Designing an antibody Fv against Ribonuclease H

This site on Ribonuclease H poses a mixed chemical problem. Its strands display aromatic side chains among acidic and basic ones, and beside them a loop leads into a glutamate-rich helix. A binder has to cover the nonpolar surfaces while compensating the polar groups for the water they lose.

Target sequence: MKQVDIFTDGACSGNPGPGGWGAVLRYGDKEKELFGGEAETTNNRMELMAAISSLNALKSPCEVNLYTDSKYVMDGISKWIFGWKKNGWKTADKKPVKNAELWQALEEARNRHQVTLHWVKGHAGHPENERADELARKGMEPFKRK

Starting Fv: VH: QVQLQESGPGLVKPSETLSLTCTVSGFSITKYYWHWVRQAPGKGLEWLGVIRSKGKTNYNTPFTSRLTISVDTSKNQFSLKLSSVTAADTAVYYCARSDFPYFGHWGQGTLVTVSS VL: EIVLTQSPDFQSVTPKEKVTITCRASQSVDTYLHWYQQKPDQSPKLLIKHAKTLMSGIPSRFSGSGSGTDFTLTINSLEAEDAATYYCQQYDKYILTFGQGTKLEIK

Backbone model:
Amino acid sequence: MKQVDIFTDGACSGNPGPGGWGAVLRYGDKEKELFGGEAETTNNRMELMAAISSLNALKSPCEVNLYTDSKYVMDGISKWIFGWKKNGWKTADKKPVKNAELWQALEEARNRHQVTLHWVKGHAGHPENERADELARKGMEPFKRK
Amino acid sequence: QVQLQESGPGLVKPSETLSLTCTVSGFSITKYYWHWVRQAPGKGLEWLGVIRSKGKTNYNTPFTSRLTISVDTSKNQFSLKLSSVTAADTAVYYCARSDFPYFGHWGQGTLVTVSS
Amino acid sequence: EIVLTQSPDFQSVTPKEKVTITCRASQSVDTYLHWYQQKPDQSPKLLIKHAKTLMSGIPSRFSGSGSGTDFTLTINSLEAEDAATYYCQQYDKYILTFGQGTKLEIK
């Protein structure tokens, strides 16, 4: 099984507002860069999209180290998702879980691989995470309004 | 494959400037971060500093007044200049790439001797 | 600045023995602690990334453990080729530090 390192970041101008996501996928000496954007979104949604899109770009099952500075993504996968699945993707108040469709997409994507999530402190000087931030901003650029 | 190769004079006189170049092949120097590390004879590894995209640098505190790291993107190279050297600067000098969270790619190292 | 302190500085060992090397960080580095092997006249070689992840091509007799401030490199059945100096390393905000090194020699 291939070992892949994935570095993700999301960006948003406003909350909600124009947003972008970026990812760097590394396998040995090979590297792949991904990015995208949306006109009206949130930072949390872009962080999820980065993780989903990068995992979906893998062509076969991989052993993945996924690095994110999003505590939202970390807490969702490591804690919240178990309760959400048990409760039919509803909160205690019986309202739909926010971003449920993206959480379901992320769960589906990560189940195709062996994924370990690593939280990285923001602004810690990691070149791949800084590159993912640049890609997120690049992905957002077409959607920004003056 | 990513390969790094140090080059430069092996002998430098005291009070002069030590100057080394690292040539990178198999990867663009405009990505990732590029470091210099040295090892005095019989001693451990000592990190000197890093150069990042667009020329930003961070230096290990003892070297901030004497060390310059620079990049030449047209030649896919980065360089080290250490001024006012003494015998204490005699070491094997390595260049390396930051493969967060570790150093996955190292040059072979080059010995620089500071002697009259 | 984060200081990494290895123990022991030097150890003479018999082949087939289990060897344990420790690295203590002056403050938490979470799991961002890496182990290198350096043989005489060679550049350092990465053995273990992220405290416990064995690099591709490294023998399974090598293992790593720990998080926070206390880390261990273990060689379960030492081979003659494992005679080398071992370093731990951490990275924080563009700044790197190495442990002082642990030299292993074969008896």
């Amino acid at each position: 099984m291939k070992q892949v390192d994935i570095f993700t970041d999301g960006a948003c101008s406003g909350n909600p507002g124009p947003g972008g996501w970026g990812a760097v996928l590394r396998y040995g000496d090979k590297e792949k860069e991904l990015f995208g954007g949306e006109a009206e979104t949130t930072n949390n949604r872009m962080e999820l999209m980065a993780a989903i899109s990068s995992l979906n770009a893998l062509k076969s099952p991989c052993e993945v180290n996924l690095y994110t500075d999003s505590k939202y993504v970390m807490d969702g996968i490591s804690k919240w998702i178990f309760g959400w699945k048990k409760n039919g993707w509803k909160t205690a108040d019986k309202k739909p879980v926010k971003n449920a469709e993206l959480w379901q997409a992320l769960e589906e994507a990560r189940n195709r691989h062996q994924v370990t999530l690593h939280w990285v402190k923001g602004h810690a000087g990691h070149p791949e995470n800084e590159r993912a931030d640049e890609l997120a901003r690049k992905g957002m650029e077409p959607f920004k309004r003056k | 494959q990513v390969q790094l190769q140090e080059s430069g004079p092996g002998l430098v006189k005291p009070s002069e400037t030590l100057s080394l170049t690292c040539t990178v092949s198999g990867f663009s120097i405009t990505k990732y971060y590029w470091h210099w590390v040295r090892q005095a004879p019989g001693k451990g590894l000592e990190w000197l500093g890093v150069i990042r995209s667009k020329g930003k640098t961070n230096y290990n505190t003892p070297f901030t007044s004497r060390l310059t790291i620079s990049v030449d993107t047209s030649k896919n190279q980065f360089s080290l200049k250490l001024s006012s050297v003494t015998a204490a600067d005699t070491a094997v000098y390595y260049c390396a790439r930051s493969d967060f969270p570790y150093f996955g790619h190292w040059g072979q190292g080059t010995l620089v001797t500071v002697s009259s | 600045e984060i200081v990494l302190t290895q123990s022991p500085d030097f150890q003479s060992v018999t082949p087939k023995e289990k060897v344990t090397i420790t690295c203590r960080a002056s403050q938490s580095v979470d799991t961002y602690l890496h182990w290198y092997q350096q043989k005489p006249d060679q550049s350092p070689k990465l053995l273990i990334k992220h405290a416990k992840t064995l690099m591709s091509g490294i023998p399974s007799r090598f293992s790593g453990s720990g998080s926070g401030t206390d880390f261990t490199l273990t060689i379960n059945s030492l081979e003659a080729e494992d005679a080398a100096t071992y370093y731990c390393q951490q990275y924080d905000k563009y700044i790197l530090t190495f442990g002082q090194g642990t030299k292993l020699e074969i008896k």

All structures and binding effects here come from computational prediction, and none has been measured. Residues are numbered sequentially along each chain, without an antibody numbering scheme. Each mutant is built on and compared with the baseline, meaning the best design so far.

With heavy-chain D99N, predicted binding is much weaker. Heavy-chain Asp99, in CDR-H3, sits close to the target's Glu128, so a neutral amide might be expected to relieve repulsion. Yet the mutant cannot be placed reliably on the target. The carboxylate may help shape the loop or complement the target's nearby Arg26, though the contacts do not settle this.

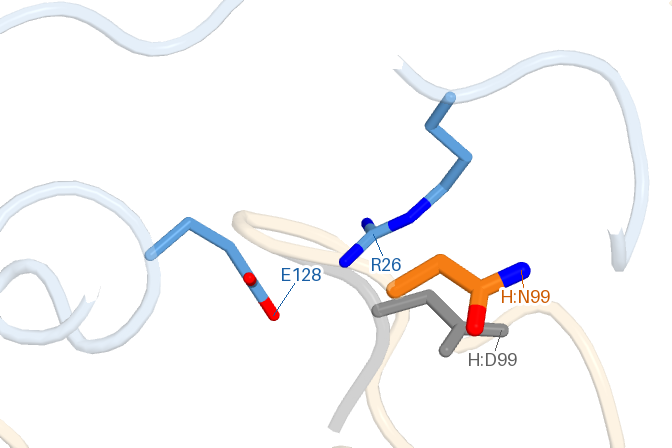
Heavy-chain D99N near target Arg26 and Glu128, with the old side chain gray, the new one orange and target residues blue. The close-ups each come from a single predicted structure, whose polar contacts are dashed; only those that persist from model to model count as bonds in the text.

Heavy-chain D99L also ranks far lower. Leucine removes the same charge near the target's Glu128 and offers a nonpolar surface instead, but again no dependable binding mode emerges. Aspartate stays.

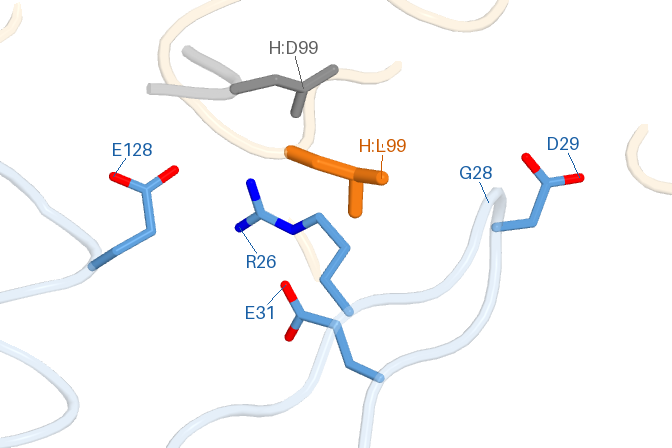
Heavy-chain D99L with target Arg26, Asp29, Glu31 and Glu128.

Heavy-chain K31H is predicted to be very damaging. This CDR-H1 lysine forms a salt bridge with the target's Glu33. Histidine is shorter and mostly neutral, so it probably cannot supply that attraction, although the mutant's placement is too uncertain to assign contacts.

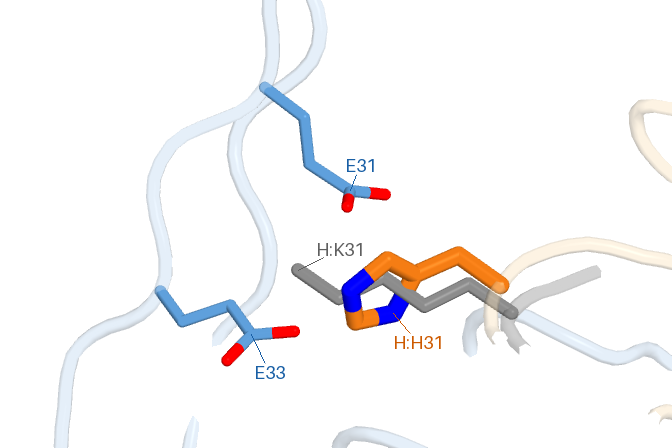
Heavy-chain K31H overlaid on the baseline pose, with target Glu31 and Glu33.

Heavy-chain S53T is computed to be favorable and becomes the baseline. Serine at this CDR-H2 position has no steady partner, whereas threonine hydrogen-bonds to the target's Glu130. Its extra methyl may help hold the hydroxyl in a useful orientation. Elsewhere, heavy-chain Pro101 comes to rest against target Tyr67, and light-chain Tyr91 loses its packing with target Gly125.

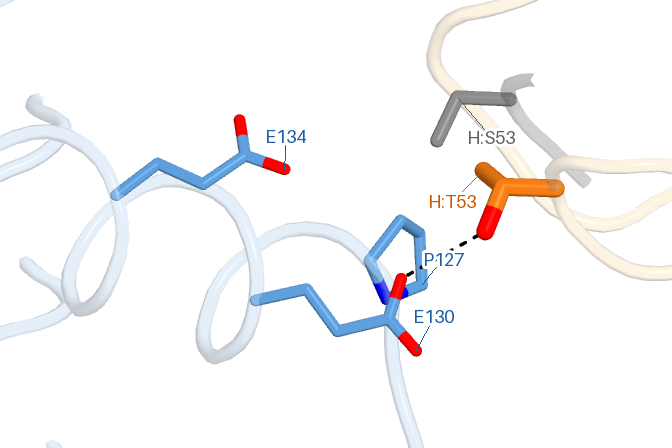
Heavy-chain S53T with target Pro127, Glu130 and Glu134.

The double mutant heavy-chain R52M/light-chain Y32N ranks far lower. Heavy-chain Arg52, in CDR-H2, has no persistent target contact, while light-chain Tyr32, in CDR-L1, lies against the target's Tyr67 and hydrogen-bonds to the backbone of its Trp119. Losing that ring is a plausible cost, but the modelled complex is unreliable and this mutant cannot separate the two edits.

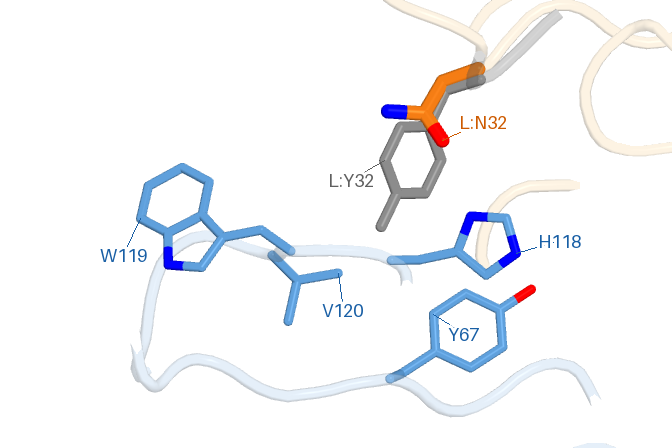
Light-chain Y32N with target Tyr67, His118, Trp119 and Val120.

Heavy-chain H105G makes predicted binding much weaker. The histidine, at the end of CDR-H3, hydrogen-bonds to the target's Asp29. Glycine has no side chain to do so and may also loosen the loop, either of which could explain why no convincing pose is found.

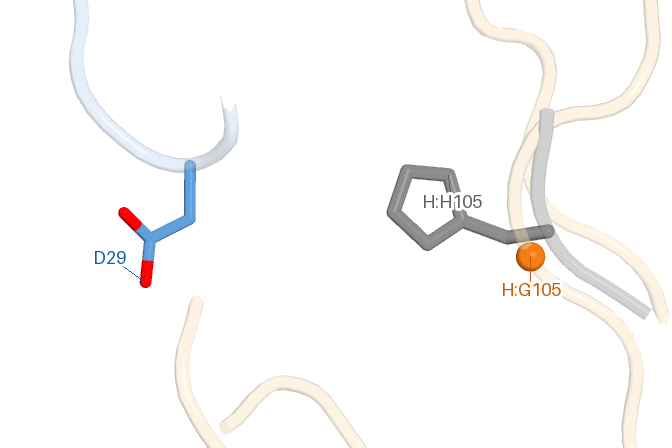
Heavy-chain H105G with target Asp29.

Heavy-chain D99I is computed to be strongly unfavorable. In this baseline the aspartate only grazes the target's Arg26 and Glu128, yet isoleucine leaves the complex poorly defined. Since a similarly sized amide and two hydrophobic residues all fare badly, the carboxylate itself seems to matter more than its contacts suggest.

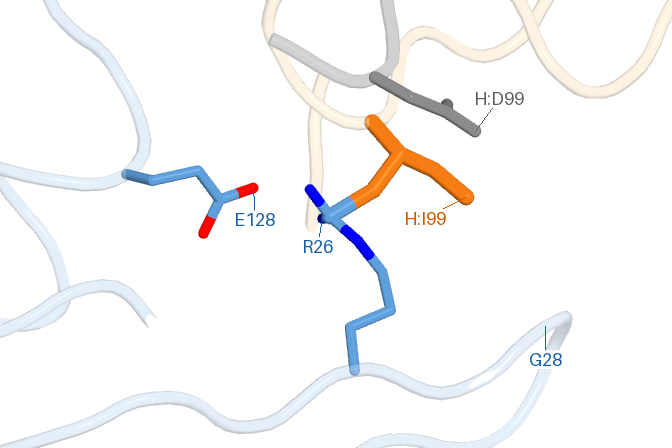
Heavy-chain D99I with target Arg26, Gly28 and Glu128.

With heavy-chain Y33N/F103L, predicted binding is stronger, and both edits are carried forward. Heavy-chain Tyr33, in CDR-H1, covers the target's Gly125, His126 and Pro127 and hydrogen-bonds to its Glu130; asparagine keeps only the Pro127 contact. Heavy-chain position 103, in CDR-H3, has no steady target contact with either side chain. Heavy-chain Thr53 now leans on target Pro127, but hydrogen bonds are lost between heavy-chain Tyr102 and target Arg26, and between light-chain Tyr91 and the target's Gly125 backbone. These changes do not readily explain the gain, and neither edit can be credited alone.

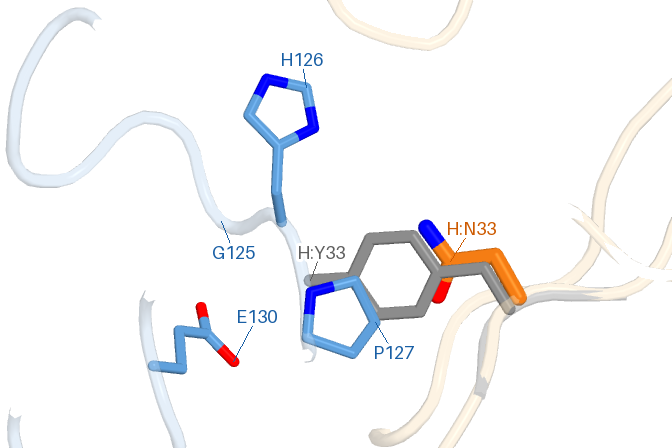
Heavy-chain Y33N with target Gly125, His126, Pro127 and Glu130.

Heavy-chain S98R is predicted to be severely damaging. The small CDR-H3 serine just brushes the target's Glu128. Arginine reaches out to hydrogen-bond with the target's Gly125 backbone, but light-chain Tyr94 loses its own bond to that residue, and heavy-chain Lys31 no longer rests on target Arg131. The long side chain appears to disturb an existing arrangement.

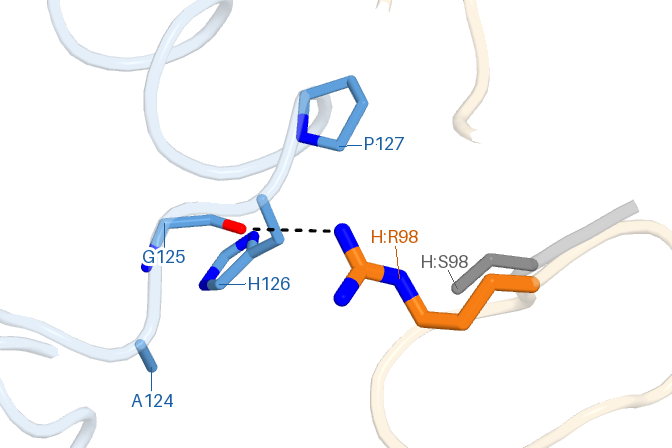
Heavy-chain S98R with target Ala124, Gly125, His126 and Pro127.

Heavy-chain Y32F ranks far below the baseline. This CDR-H1 tyrosine sits against the target's Glu31 and Glu128 and hydrogen-bonds to Glu31, whereas phenylalanine contacts target Arg26 instead. Heavy-chain Val2 loses its backbone hydrogen bond to target Asp29, and heavy-chain Phe27 its packing with target Glu31. New salt bridges from heavy-chain Lys54 and Arg97 to target Glu134 and Asp29, respectively, do not compensate. The hydroxyl probably anchors this acidic edge of the site.

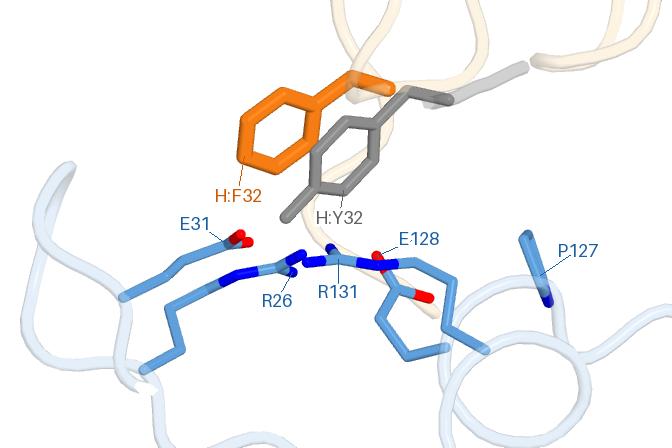
Heavy-chain Y32F with target Arg26, Glu31 and Glu128.

Light-chain Y94F is predicted to be tolerated, ranking about level, so the baseline keeps its tyrosine. That CDR-L3 residue touches the target's Gly125 and hydrogen-bonds to its backbone. Phenylalanine gives up the bond but spreads across target Ala124, Gly125 and His126, which looks like an even trade.

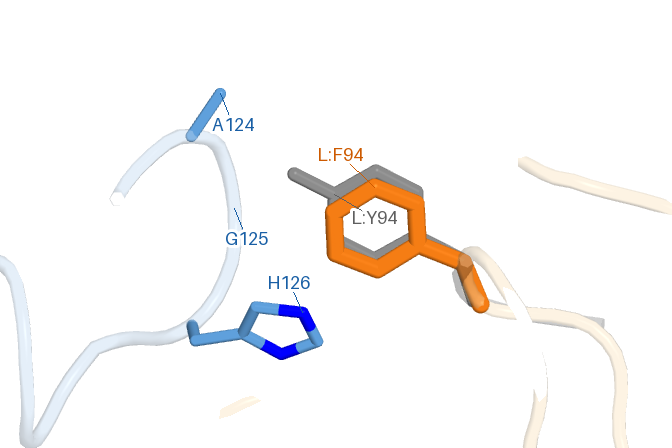
Light-chain Y94F with target Ala124, Gly125 and His126.

Light-chain T53Q is predicted to be advantageous and joins the baseline. Threonine at this CDR-L2 position scarcely reaches the target's Gln3 and Glu63, while glutamine hydrogen-bonds to target Asn65. The longer side chain presumably closes the gap, and two amides pair well because each can donate and accept.

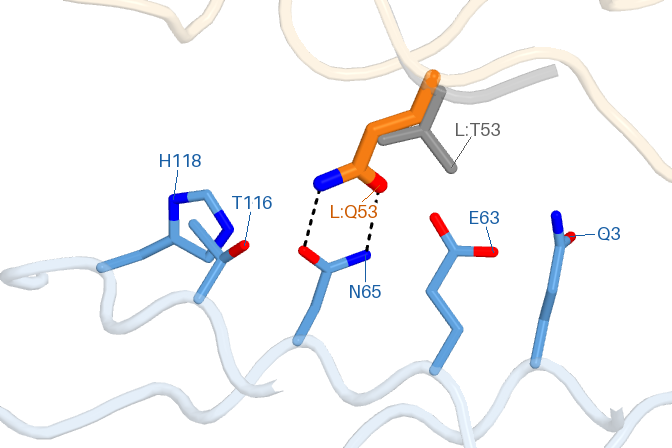
Light-chain T53Q with target Gln3, Glu63 and Asn65.

For heavy-chain F100T, predicted binding is far weaker. The CDR-H3 phenylalanine nestles among the target's Phe7, Tyr67, Val120 and His126, while its backbone hydrogen-bonds to target Arg26 and Glu128. Threonine still bonds to both of those but packs only against His126. Polar gains elsewhere, including a salt bridge from heavy-chain Lys31 to target Glu33, apparently cannot pay for leaving the hydrophobic patch underfilled.

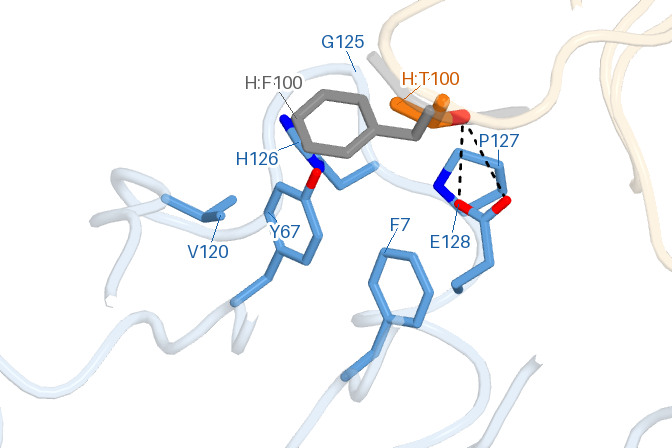
Heavy-chain F100T with target Phe7, Tyr67, Val120, His126 and Glu128.

Light-chain H50Y is computed to be highly unfavorable. The CDR-L2 histidine hydrogen-bonds to the target's Tyr67 and lies against both that ring and target His118. Tyrosine keeps these contacts and adds target Asn65, with further gains elsewhere. However, heavy-chain Phe100 loses its packing with target Val120, as does heavy-chain Pro101 with target Tyr67. The larger ring may be pushing CDR-H3 out of position.

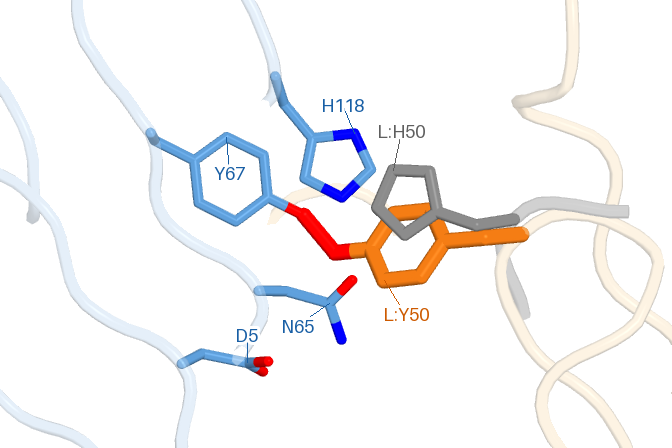
Light-chain H50Y with target Asp5, Asn65, Tyr67 and His118.

Light-chain Y32N on its own ranks lower and is not kept. Asparagine makes no steady contact, giving up the tyrosine's packing against target Tyr67 and its bond to the target's Trp119 backbone, probably for lack of reach. Heavy-chain Tyr32 gains a hydrogen bond to target Arg26 and light-chain Tyr94 touches target Ala124, without making up the difference. This edit may therefore account for some of the loss seen alongside heavy-chain R52M, though the baselines differ.

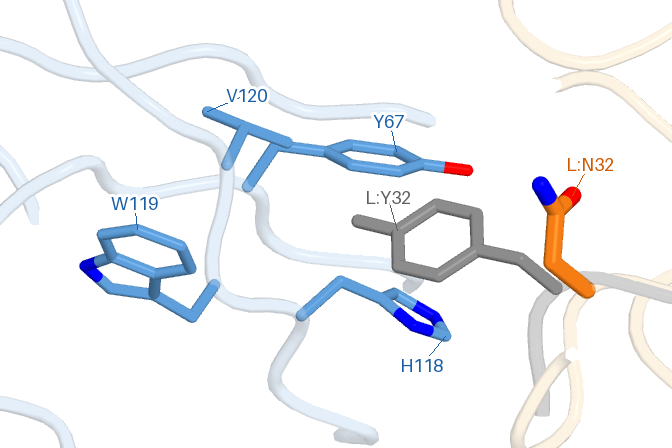
Light-chain Y32N with target Tyr67, His118, Trp119 and Val120.

The best design overall carries heavy-chain Y33N/S53T/F103L and light-chain T53Q. Its predicted binding is much stronger than that of the starting Fv, and its interface is modelled with confidence.

Final Fv: VH: QVQLQESGPGLVKPSETLSLTCTVSGFSITKYNWHWVRQAPGKGLEWLGVIRTKGKTNYNTPFTSRLTISVDTSKNQFSLKLSSVTAADTAVYYCARSDFPYLGHWGQGTLVTVSS VL: EIVLTQSPDFQSVTPKEKVTITCRASQSVDTYLHWYQQKPDQSPKLLIKHAKQLMSGIPSRFSGSGSGTDFTLTINSLEAEDAATYYCQQYDKYILTFGQGTKLEIK

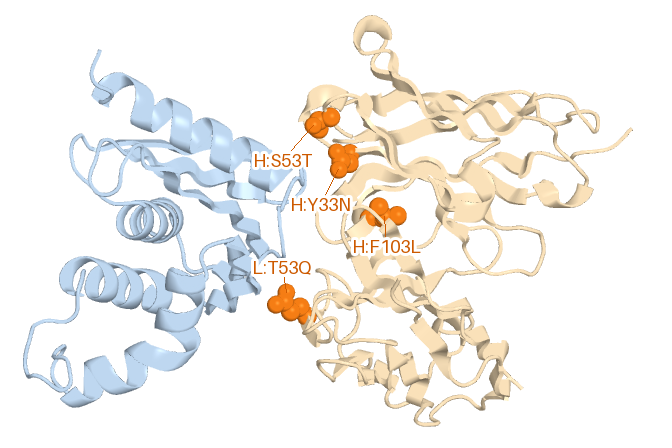
The whole final complex, with the target pale blue, the binder pale orange and side chains that differ from the start as orange spheres.

For this target, the predictions favor an aromatic core: heavy-chain Phe100 on the target's Phe7, Tyr67, Val120 and His126, flanked by light-chain Tyr32 and the compact light-chain His50. Along the target's acidic edge they favor hydrogen-bond donors and positive charge, supplied by heavy-chain Tyr32, His105 and Lys31. Heavy-chain Asp99 is preferred to every replacement tried, despite its acidic neighbor on the target.

Around that core, the predictions favor threonine at heavy-chain position 53 and a glutamine long enough to reach target Asn65 at light-chain position 53. The smaller heavy-chain Asn33 and Leu103 are favored as a pair, and light-chain position 94 accepts tyrosine or phenylalanine. The predictions argue against shrinking the core aromatics, dropping the hydroxyl of heavy-chain Tyr32, or adding bulk with arginine at heavy-chain position 98 or tyrosine at light-chain position 50, where new contacts come at the expense of existing ones.